# Edits to a nanobody against a Sphingomonas nuclear transport factor 2 family protein

Target sequence: MKTLSFVRRTSVIAAAIFAVAATPVFAQTDARVAAEIIKLAQAQIDATVAQRPVTERMSAISEDYTLFQAFSNTRIDGKDAVVALNSATDLGGGKTLVTRMLNSRVQVYGDMAILTYNTYSINQDREGATSAEQARVTRVYAQRGGRWQNVHTHISRPAMPN

Starting nanobody (VHH): QVQLQESGGGLVQAGGSLRLSCVASGRTLAESLNVWFRQAPGKERKFVAAIVNEDTFYAESVKGRFTISRDNAKNTVHLQMNSLKPEDTAVYYCHSRHLKTKKAYWGKGTQVTVSS

Predicted starting complex, target first:
């Protein structure tokens, strides 16, 4: 039985390959979206406490934005209507002194997200008297053109005391 | 008749501490929203801190340096002010609003002066 002639072809593998552990893309995306959405909501709170113009406070809302405010049954449709109504409310002279965002949670569903939280605020009326108020807030966000926009907000309060 | 009396103000060097007290007569602070405000000369009165039930609130400029508390046995609200800065110089006012009656009261204020 004749031996085969051997031809050795050894491919020299260049450079050591550093294996990077792949993190799940979905989990990183959700955490980054959640942080961005909470940042957007916090920026609106901060602008309200600083008494910034309504257009600044609402810079993240979409053109087709809808709003249910506390103590109003009427849904407000569209960015222009919401900005106009909130600007008129500012002429009432009340202000928010501080707001805590509590118990926040973001649920991410592809290009849609739901933020829920409680607020606990200290307000001051035109006469200088203070009040403490709690609310429940739901915000719906949609990603459009690489940006997260607030497309809907619902605000409700606990039953009012007598 | 309800009265609020502030005390504990004074002159202190930057980095020092002061403890303000607001004692109420005629009404219990445990059933009230209690607020500290401050006013620097020529400026608007500004929110500093609040306590209602067990919840506390702070202006961003004082968070981590000031602590509000209530002593129910002495019917007193305190403001512990640490790491004081010259910009904390102001008259500090105690405000209280009873949660049920909605009646609101103000103290006469106590001066805090922080020197550099």
């Amino acid at each position: 039985m004749k031996t085969l002639s051997f031809v050795r072809r050894t491919s020299v593998i260049a450079a050591a390959i550093f294996a990077v552990a792949a993190t799940p893309v979905f989990a990183q995306t959700d955490a980054r979206v959640a942080a961005e959405i909470i940042k957007l909501a916090q920026a609106q709170i901060d602008a309200t406490v600083a008494q910034r113009p309504v257009t600044e406070r609402m810079s993240a809302i979409s053109e087709d934005y809808t709003l249910f405010q506390a103590f109003s049954n009427t849904r407000i449709d569209g960015k222009d209507a919401v900005v106009a109504l909130n600007s008129a409310t500012d002429l009432g002279g009340g202000k928010t002194l501080v707001t805590r965002m509590l118990n926040s949670r973001v649920q991410v569903y592809g290009d849609m997200a739901i933020l829920t939280y409680n607020t606990y605020s200290i307000n001051q009326d035109r006469e200088g008297a203070t009040s403490a108020e709690q609310a429940r807030v739901t915000r719906v966000y949609a990603q459009r053109g690489g940006r997260w926009q607030n497309v809907h907000t619902h605000i409700s309060r606990p039953a009012m005391p007598n | 008749q309800v009265q609020l009396q502030e005390s504990g103000g004074g002159l202190v060097q930057a980095g020092g501490s002061l403890r303000l007290s607001c004692v109420a007569s005629g009404r219990t602070l445990a059933e009230s929203l209690n607020v500290w405000f401050r006013q620097a000369p020529g400026k608007e009165r500004k929110f500093v801190a609040a306590i209602v039930n067990e919840d506390t609130f702070y202006a961003e400029s004082v968070k981590g340096r000031f602590t509000i508390s209530r002593d129910n046995a002495k019917n007193t609200v305190h403001l512990q002010m640490n790491s004081l800065k010259p910009e904390d110089t102001a008259v500090y006012y105690c405000h209280s609003r009873h949660l049920k009656t909605k009646k609101a009261y103000w103290g006469k204020g106590t001066q805090v002066t922080v020197s550099s």

The site lay mainly on the target's strands, around L97, V98, R100, Y120, I122, Q124 and G128 to A132. The binder met it with all three CDRs and with framework residues F37 and F47, which rested against target L97 and its neighbors. Both chains are numbered sequentially, without an antibody scheme. All structures and outcomes were computed, and none was confirmed by experiment.

## Step 1: L33F, A50Y and V52A

Binder L33 (CDR1) lay against target I122 and T130 to A132. In CDR2, A50 touched target I122, and V52 grazed Y120 and A132. All told, the triple variant was predicted to bind far more weakly than the starting design. It had no reliable placement, perhaps because two new rings crowded target I122.

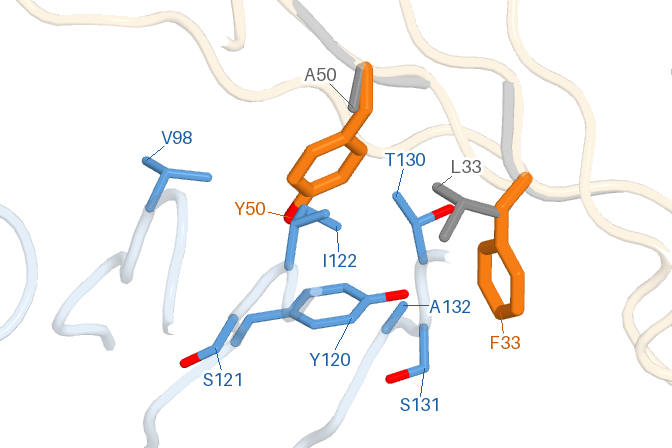
L33F and A50Y overlaid on the earlier pose near target I122 and T130, with old side chains gray, new ones orange and target residues blue. Each close-up shows one of several predicted models, with close polar atoms joined by dashes; the text follows the consensus of the predictions, so the two can differ.

## Step 2: H95N

Binder H95 (CDR3) hydrogen-bonded to target T130 and packed against it. With H95N engineered in, the target was expected to find the binder a much looser partner. No dependable complex emerged. Asparagine can also form hydrogen bonds, but may have been too short to make this one.

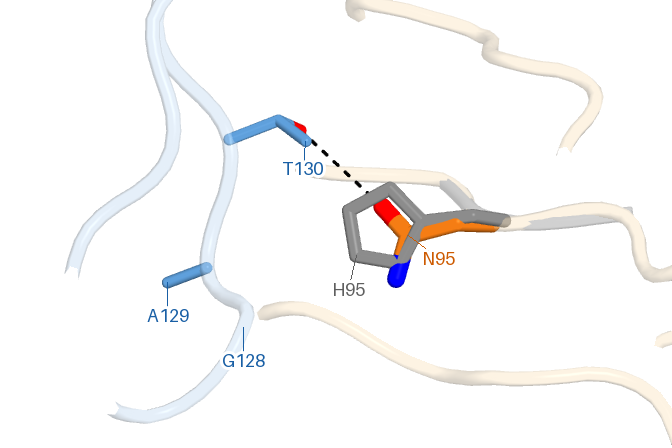
H95N beside target G128, A129 and T130.

## Step 3: A50L

The methyl group of binder A50 sat against target I122. The binder with A50L underperformed the running best by a wide predicted margin. Its position on the target became uncertain, suggesting too little room for leucine despite the hydrophobic surroundings.

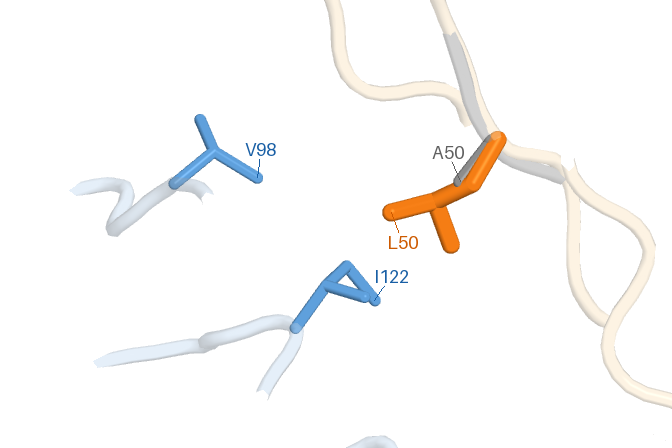
A50L overlaid on the earlier pose, with target V98 and I122.

## Step 4: D55Y and A104F

Binder D55 (CDR2) lay against target Y120, while A104 (CDR3) only brushed A129. Overall, this variant was predicted to bind more strongly, and it became the running best. Y55 kept the contact with target Y120, and F104 settled against A129. An aromatic neighbor plausibly suited the Y120 ring better than a carboxylate did, although the two edits' contributions were not separated.

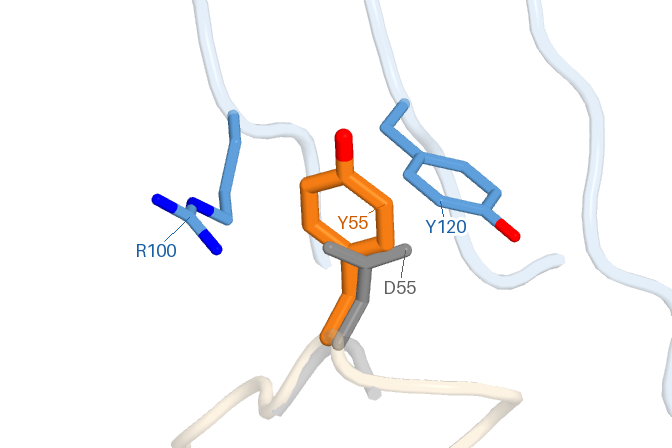
D55Y with target R100 and Y120.

## Step 5: V52F, F57Y and F104L

Binder V52 now rested on target Y120, F57 (CDR2) spanned V98, R100, Y120 and I122, and F104 covered A129. With all three replaced, the target was expected to find a far looser partner. The binding mode was unresolved. Extra bulk at 52 or a hydroxyl in the largely nonpolar patch around 57 could have been responsible.

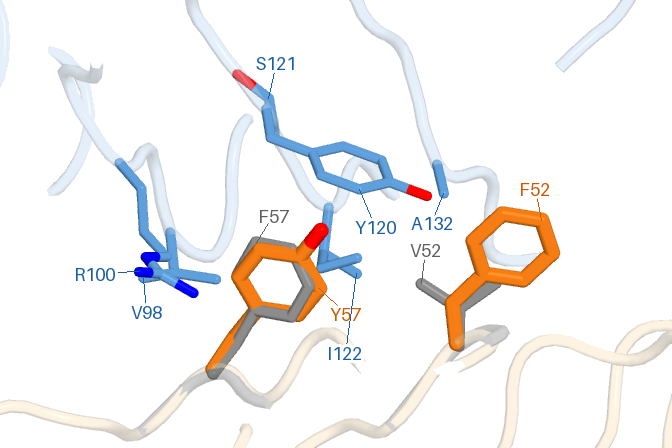
F57Y and V52F overlaid on the earlier pose, with target V98, R100, Y120 and I122.

## Step 6: Y55G, F57L and L99G

Binder Y55 and F57 both leaned on target Y120, whereas L99 (CDR3) made no lasting contact. The edited binder fell far below the running best in predicted binding. It lacked a credible pose, possibly because two rings were removed from one patch and the glycines loosened the loops.

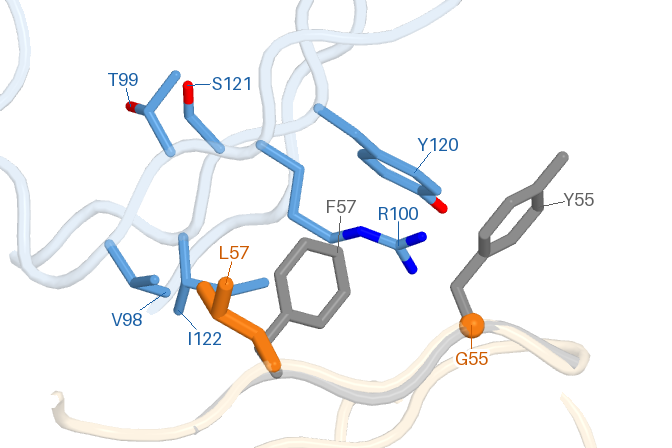
F57L and Y55G overlaid on the earlier pose, with target V98, R100, Y120 and I122.

## Step 7: T56L

Binder T56 (CDR2) formed a backbone hydrogen bond with target R100. On balance, the T56L variant was predicted to bind more weakly. L56 only skimmed target R100, and binder R97 lost its packing against A129. Leucine offers the same backbone groups, so threonine may have helped hold them in position.

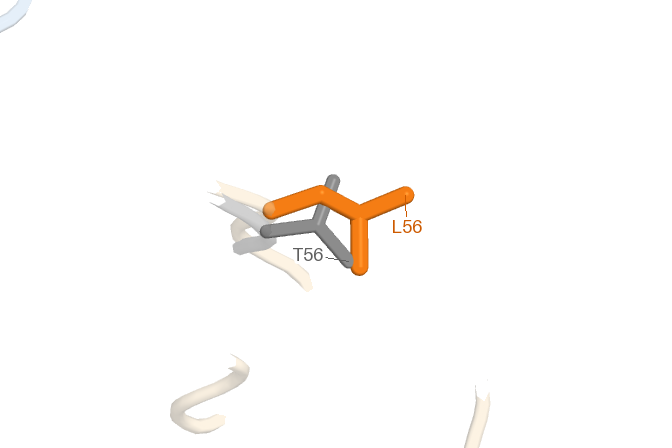
T56L, with no target residue near enough to be drawn.

## Step 8: F57N and R97M

Binder F57 covered the patch around target V98 and I122, while R97 (CDR3) lay on A129 and hydrogen-bonded to the T130 backbone. These edits together were expected to give the target a much looser partner. The variant could not be placed reliably. Asparagine lacks the broad nonpolar ring and methionine lacks arginine's hydrogen-bond donors, so either loss might have mattered.

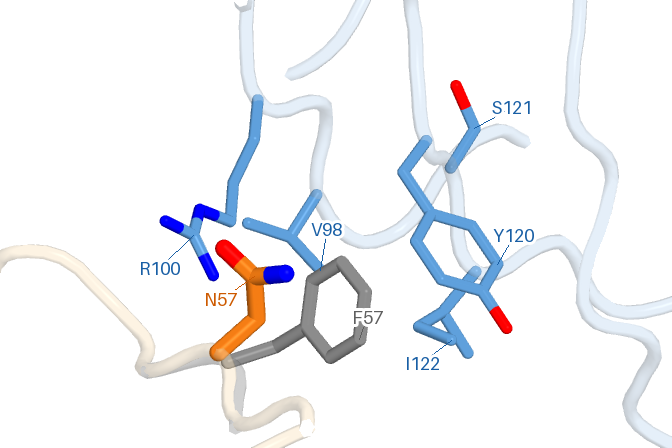
F57N overlaid on the earlier pose, with target V98, R100, Y120 and I122.

## Step 9: Y55R and Y58H

Binder Y55 lay against target Y120, and Y58 (CDR2) grazed V98. The binder with both edits was predicted to underperform the running best. It adopted a different pose, with R55 against target L91 and H58 making no consistent contact. A positive charge near target R100 may have disfavored the original arrangement.

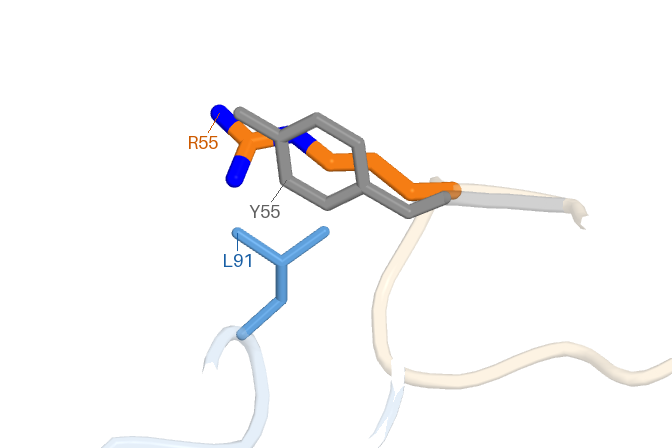
Y55R beside target L91, with the old binder overlaid on the new pose.

## Step 10: R97F

Binder R97 supplied packing on target A129 and a hydrogen bond to the T130 backbone. All told, the R97F variant was predicted to bind far more weakly. No trustworthy pose was found, consistent with a need for a hydrogen-bond donor that phenylalanine could not provide.

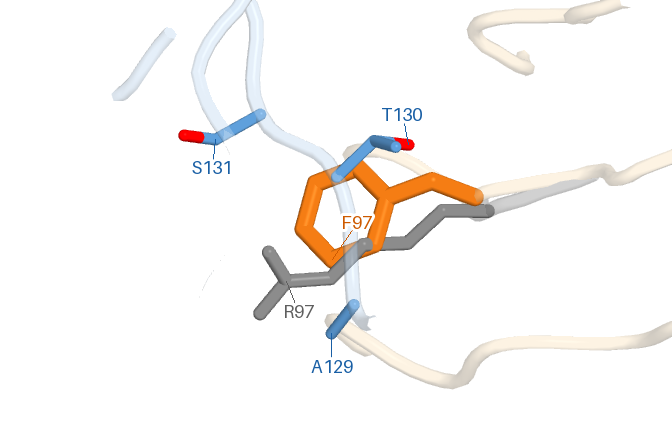
R97F overlaid on the earlier pose, with target A129, T130 and S131.

## Step 11: F104S

The ring of binder F104 rested on target A129. With F104S engineered in, the target was expected to find a tighter partner, and this variant became the running best. S104 made only a glancing contact with target A129, and binder R97 stopped packing there. These losses did not explain the gain, but suggested that covering A129 was dispensable.

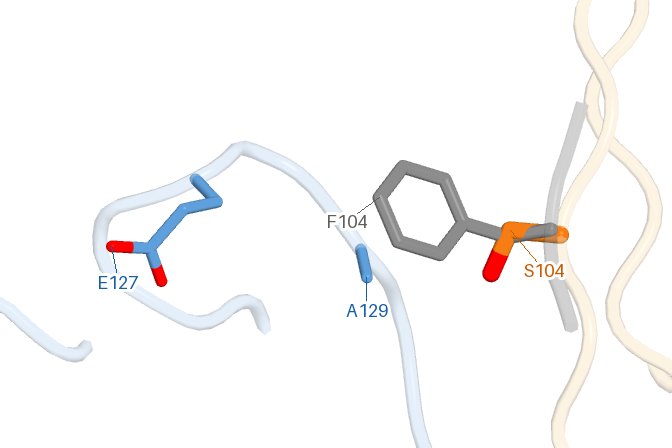
F104S with target E127 and A129.

## Step 12: A50V, Y58V and L99D

Binder A50 and Y58 now lightly touched target I122 and V98, respectively, and L99 had no persistent contact. The triple variant trailed the running best badly in predicted binding. Its placement was unreliable. Crowding at position 50 would agree with step 3, although the other edits could also have contributed.

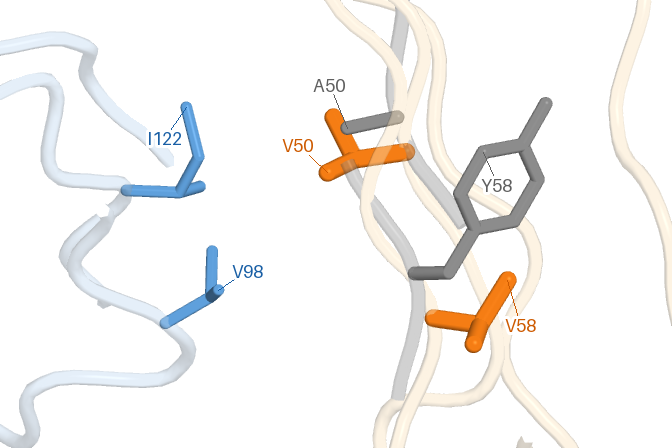
A50V and Y58V with target V98 and I122.

## Step 13: L33A and F57I

Binder L33 and F57 had flanked target I122 since the start, reaching toward T130 and V98, respectively. Overall, this variant was predicted to bind much more weakly. It had no well-defined pose, perhaps because both smaller side chains left hydrophobic surface uncovered.

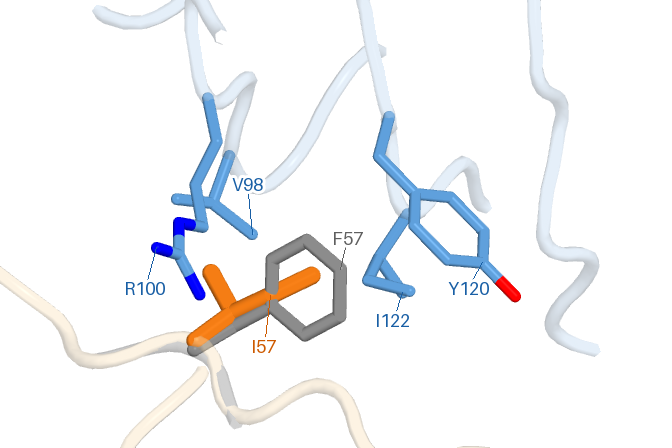
F57I overlaid on the earlier pose, with target V98, R100, Y120 and I122.

## Step 14: V52L, N53Y and Y58L

In CDR2, V52 packed against target Y120, N53 brushed the same residue, and Y58 grazed V98. With these edits, the target was expected to find the binder a far looser partner. The complex was not placed with confidence. Larger side chains at 52 and 53 may have crowded target Y120 or reshaped the loop.

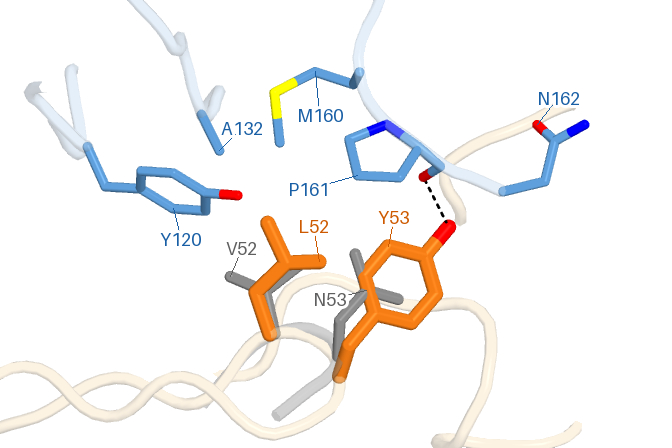
V52L and N53Y with target Y120, A132 and M160 to N162.

## Step 15: N34D, H95Q and S104F

Binder N34 (CDR1) had no regular target contact, H95 packed on target T130 and hydrogen-bonded to its side chain and backbone, and S104 skimmed A129. The binder with these edits was predicted to outbind the running best and replaced it. Q95 kept the T130 interactions and added a hydrogen bond to the target G128 backbone. F104 again covered A129, while D34 stayed out of contact.

Since serine had been preferred at 104 in step 11, the gain more likely came from the other two edits. Glutamine's longer reach would explain its difference from asparagine in step 2, but an indirect effect of D34 could not be excluded.

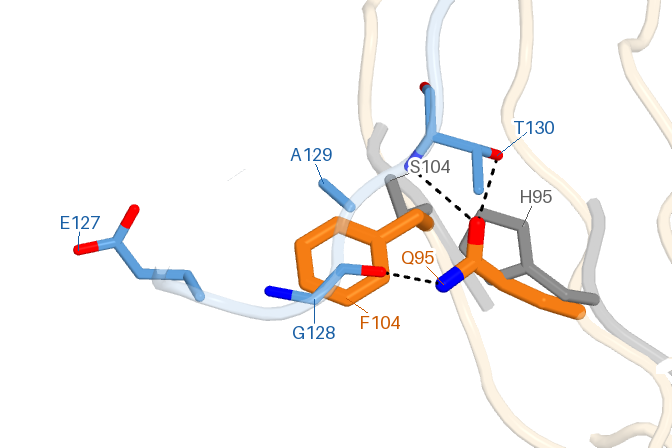
H95Q and S104F with target E127, G128, A129 and T130.

## The resulting design

The step 15 variant was the best overall. It differed from the start by N34D, D55Y, H95Q and A104F, had a confidently modelled interface, and was predicted to bind far more strongly.

Final sequence: QVQLQESGGGLVQAGGSLRLSCVASGRTLAESLDVWFRQAPGKERKFVAAIVNEYTFYAESVKGRFTISRDNAKNTVHLQMNSLKPEDTAVYYCQSRHLKTKKFYWGKGTQVTVSS

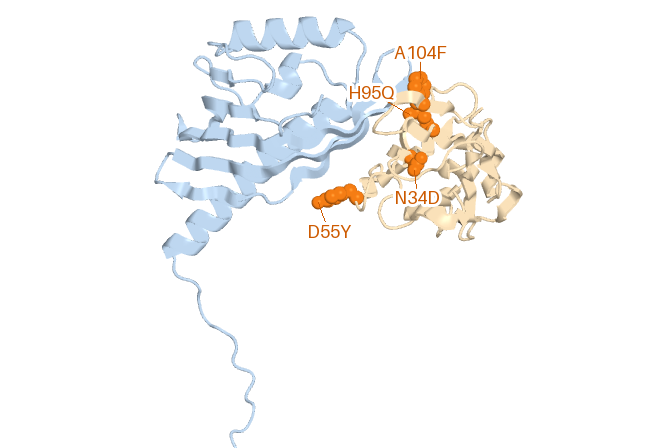
The whole final complex, with the target pale blue, the binder pale orange and side chains that differ from the start as orange spheres.

## What the target wants from a binder

The predictions favored nonpolar cover over target V98, Y120 and I122, with phenylalanine at binder position 57, tyrosine at 55, valine at 52 and a small alanine at 50. Every variant that replaced F57, V52 or L33 fared much worse, though always with accompanying edits. Binder L33 and V35 lay against target T130, and the unedited F37 and F47 covered L97.

Along target G128 to T130, the predictions favored polar side chains long enough to reach the backbone, namely glutamine or histidine at binder 95 and arginine at 97. Threonine at 56 preserved the backbone hydrogen bond to target R100, while position 104 did not require a ring. The changes most clearly disfavored were added bulk at 50, leucine at 56, a shorter amide at 95 and a nonpolar side chain at 97.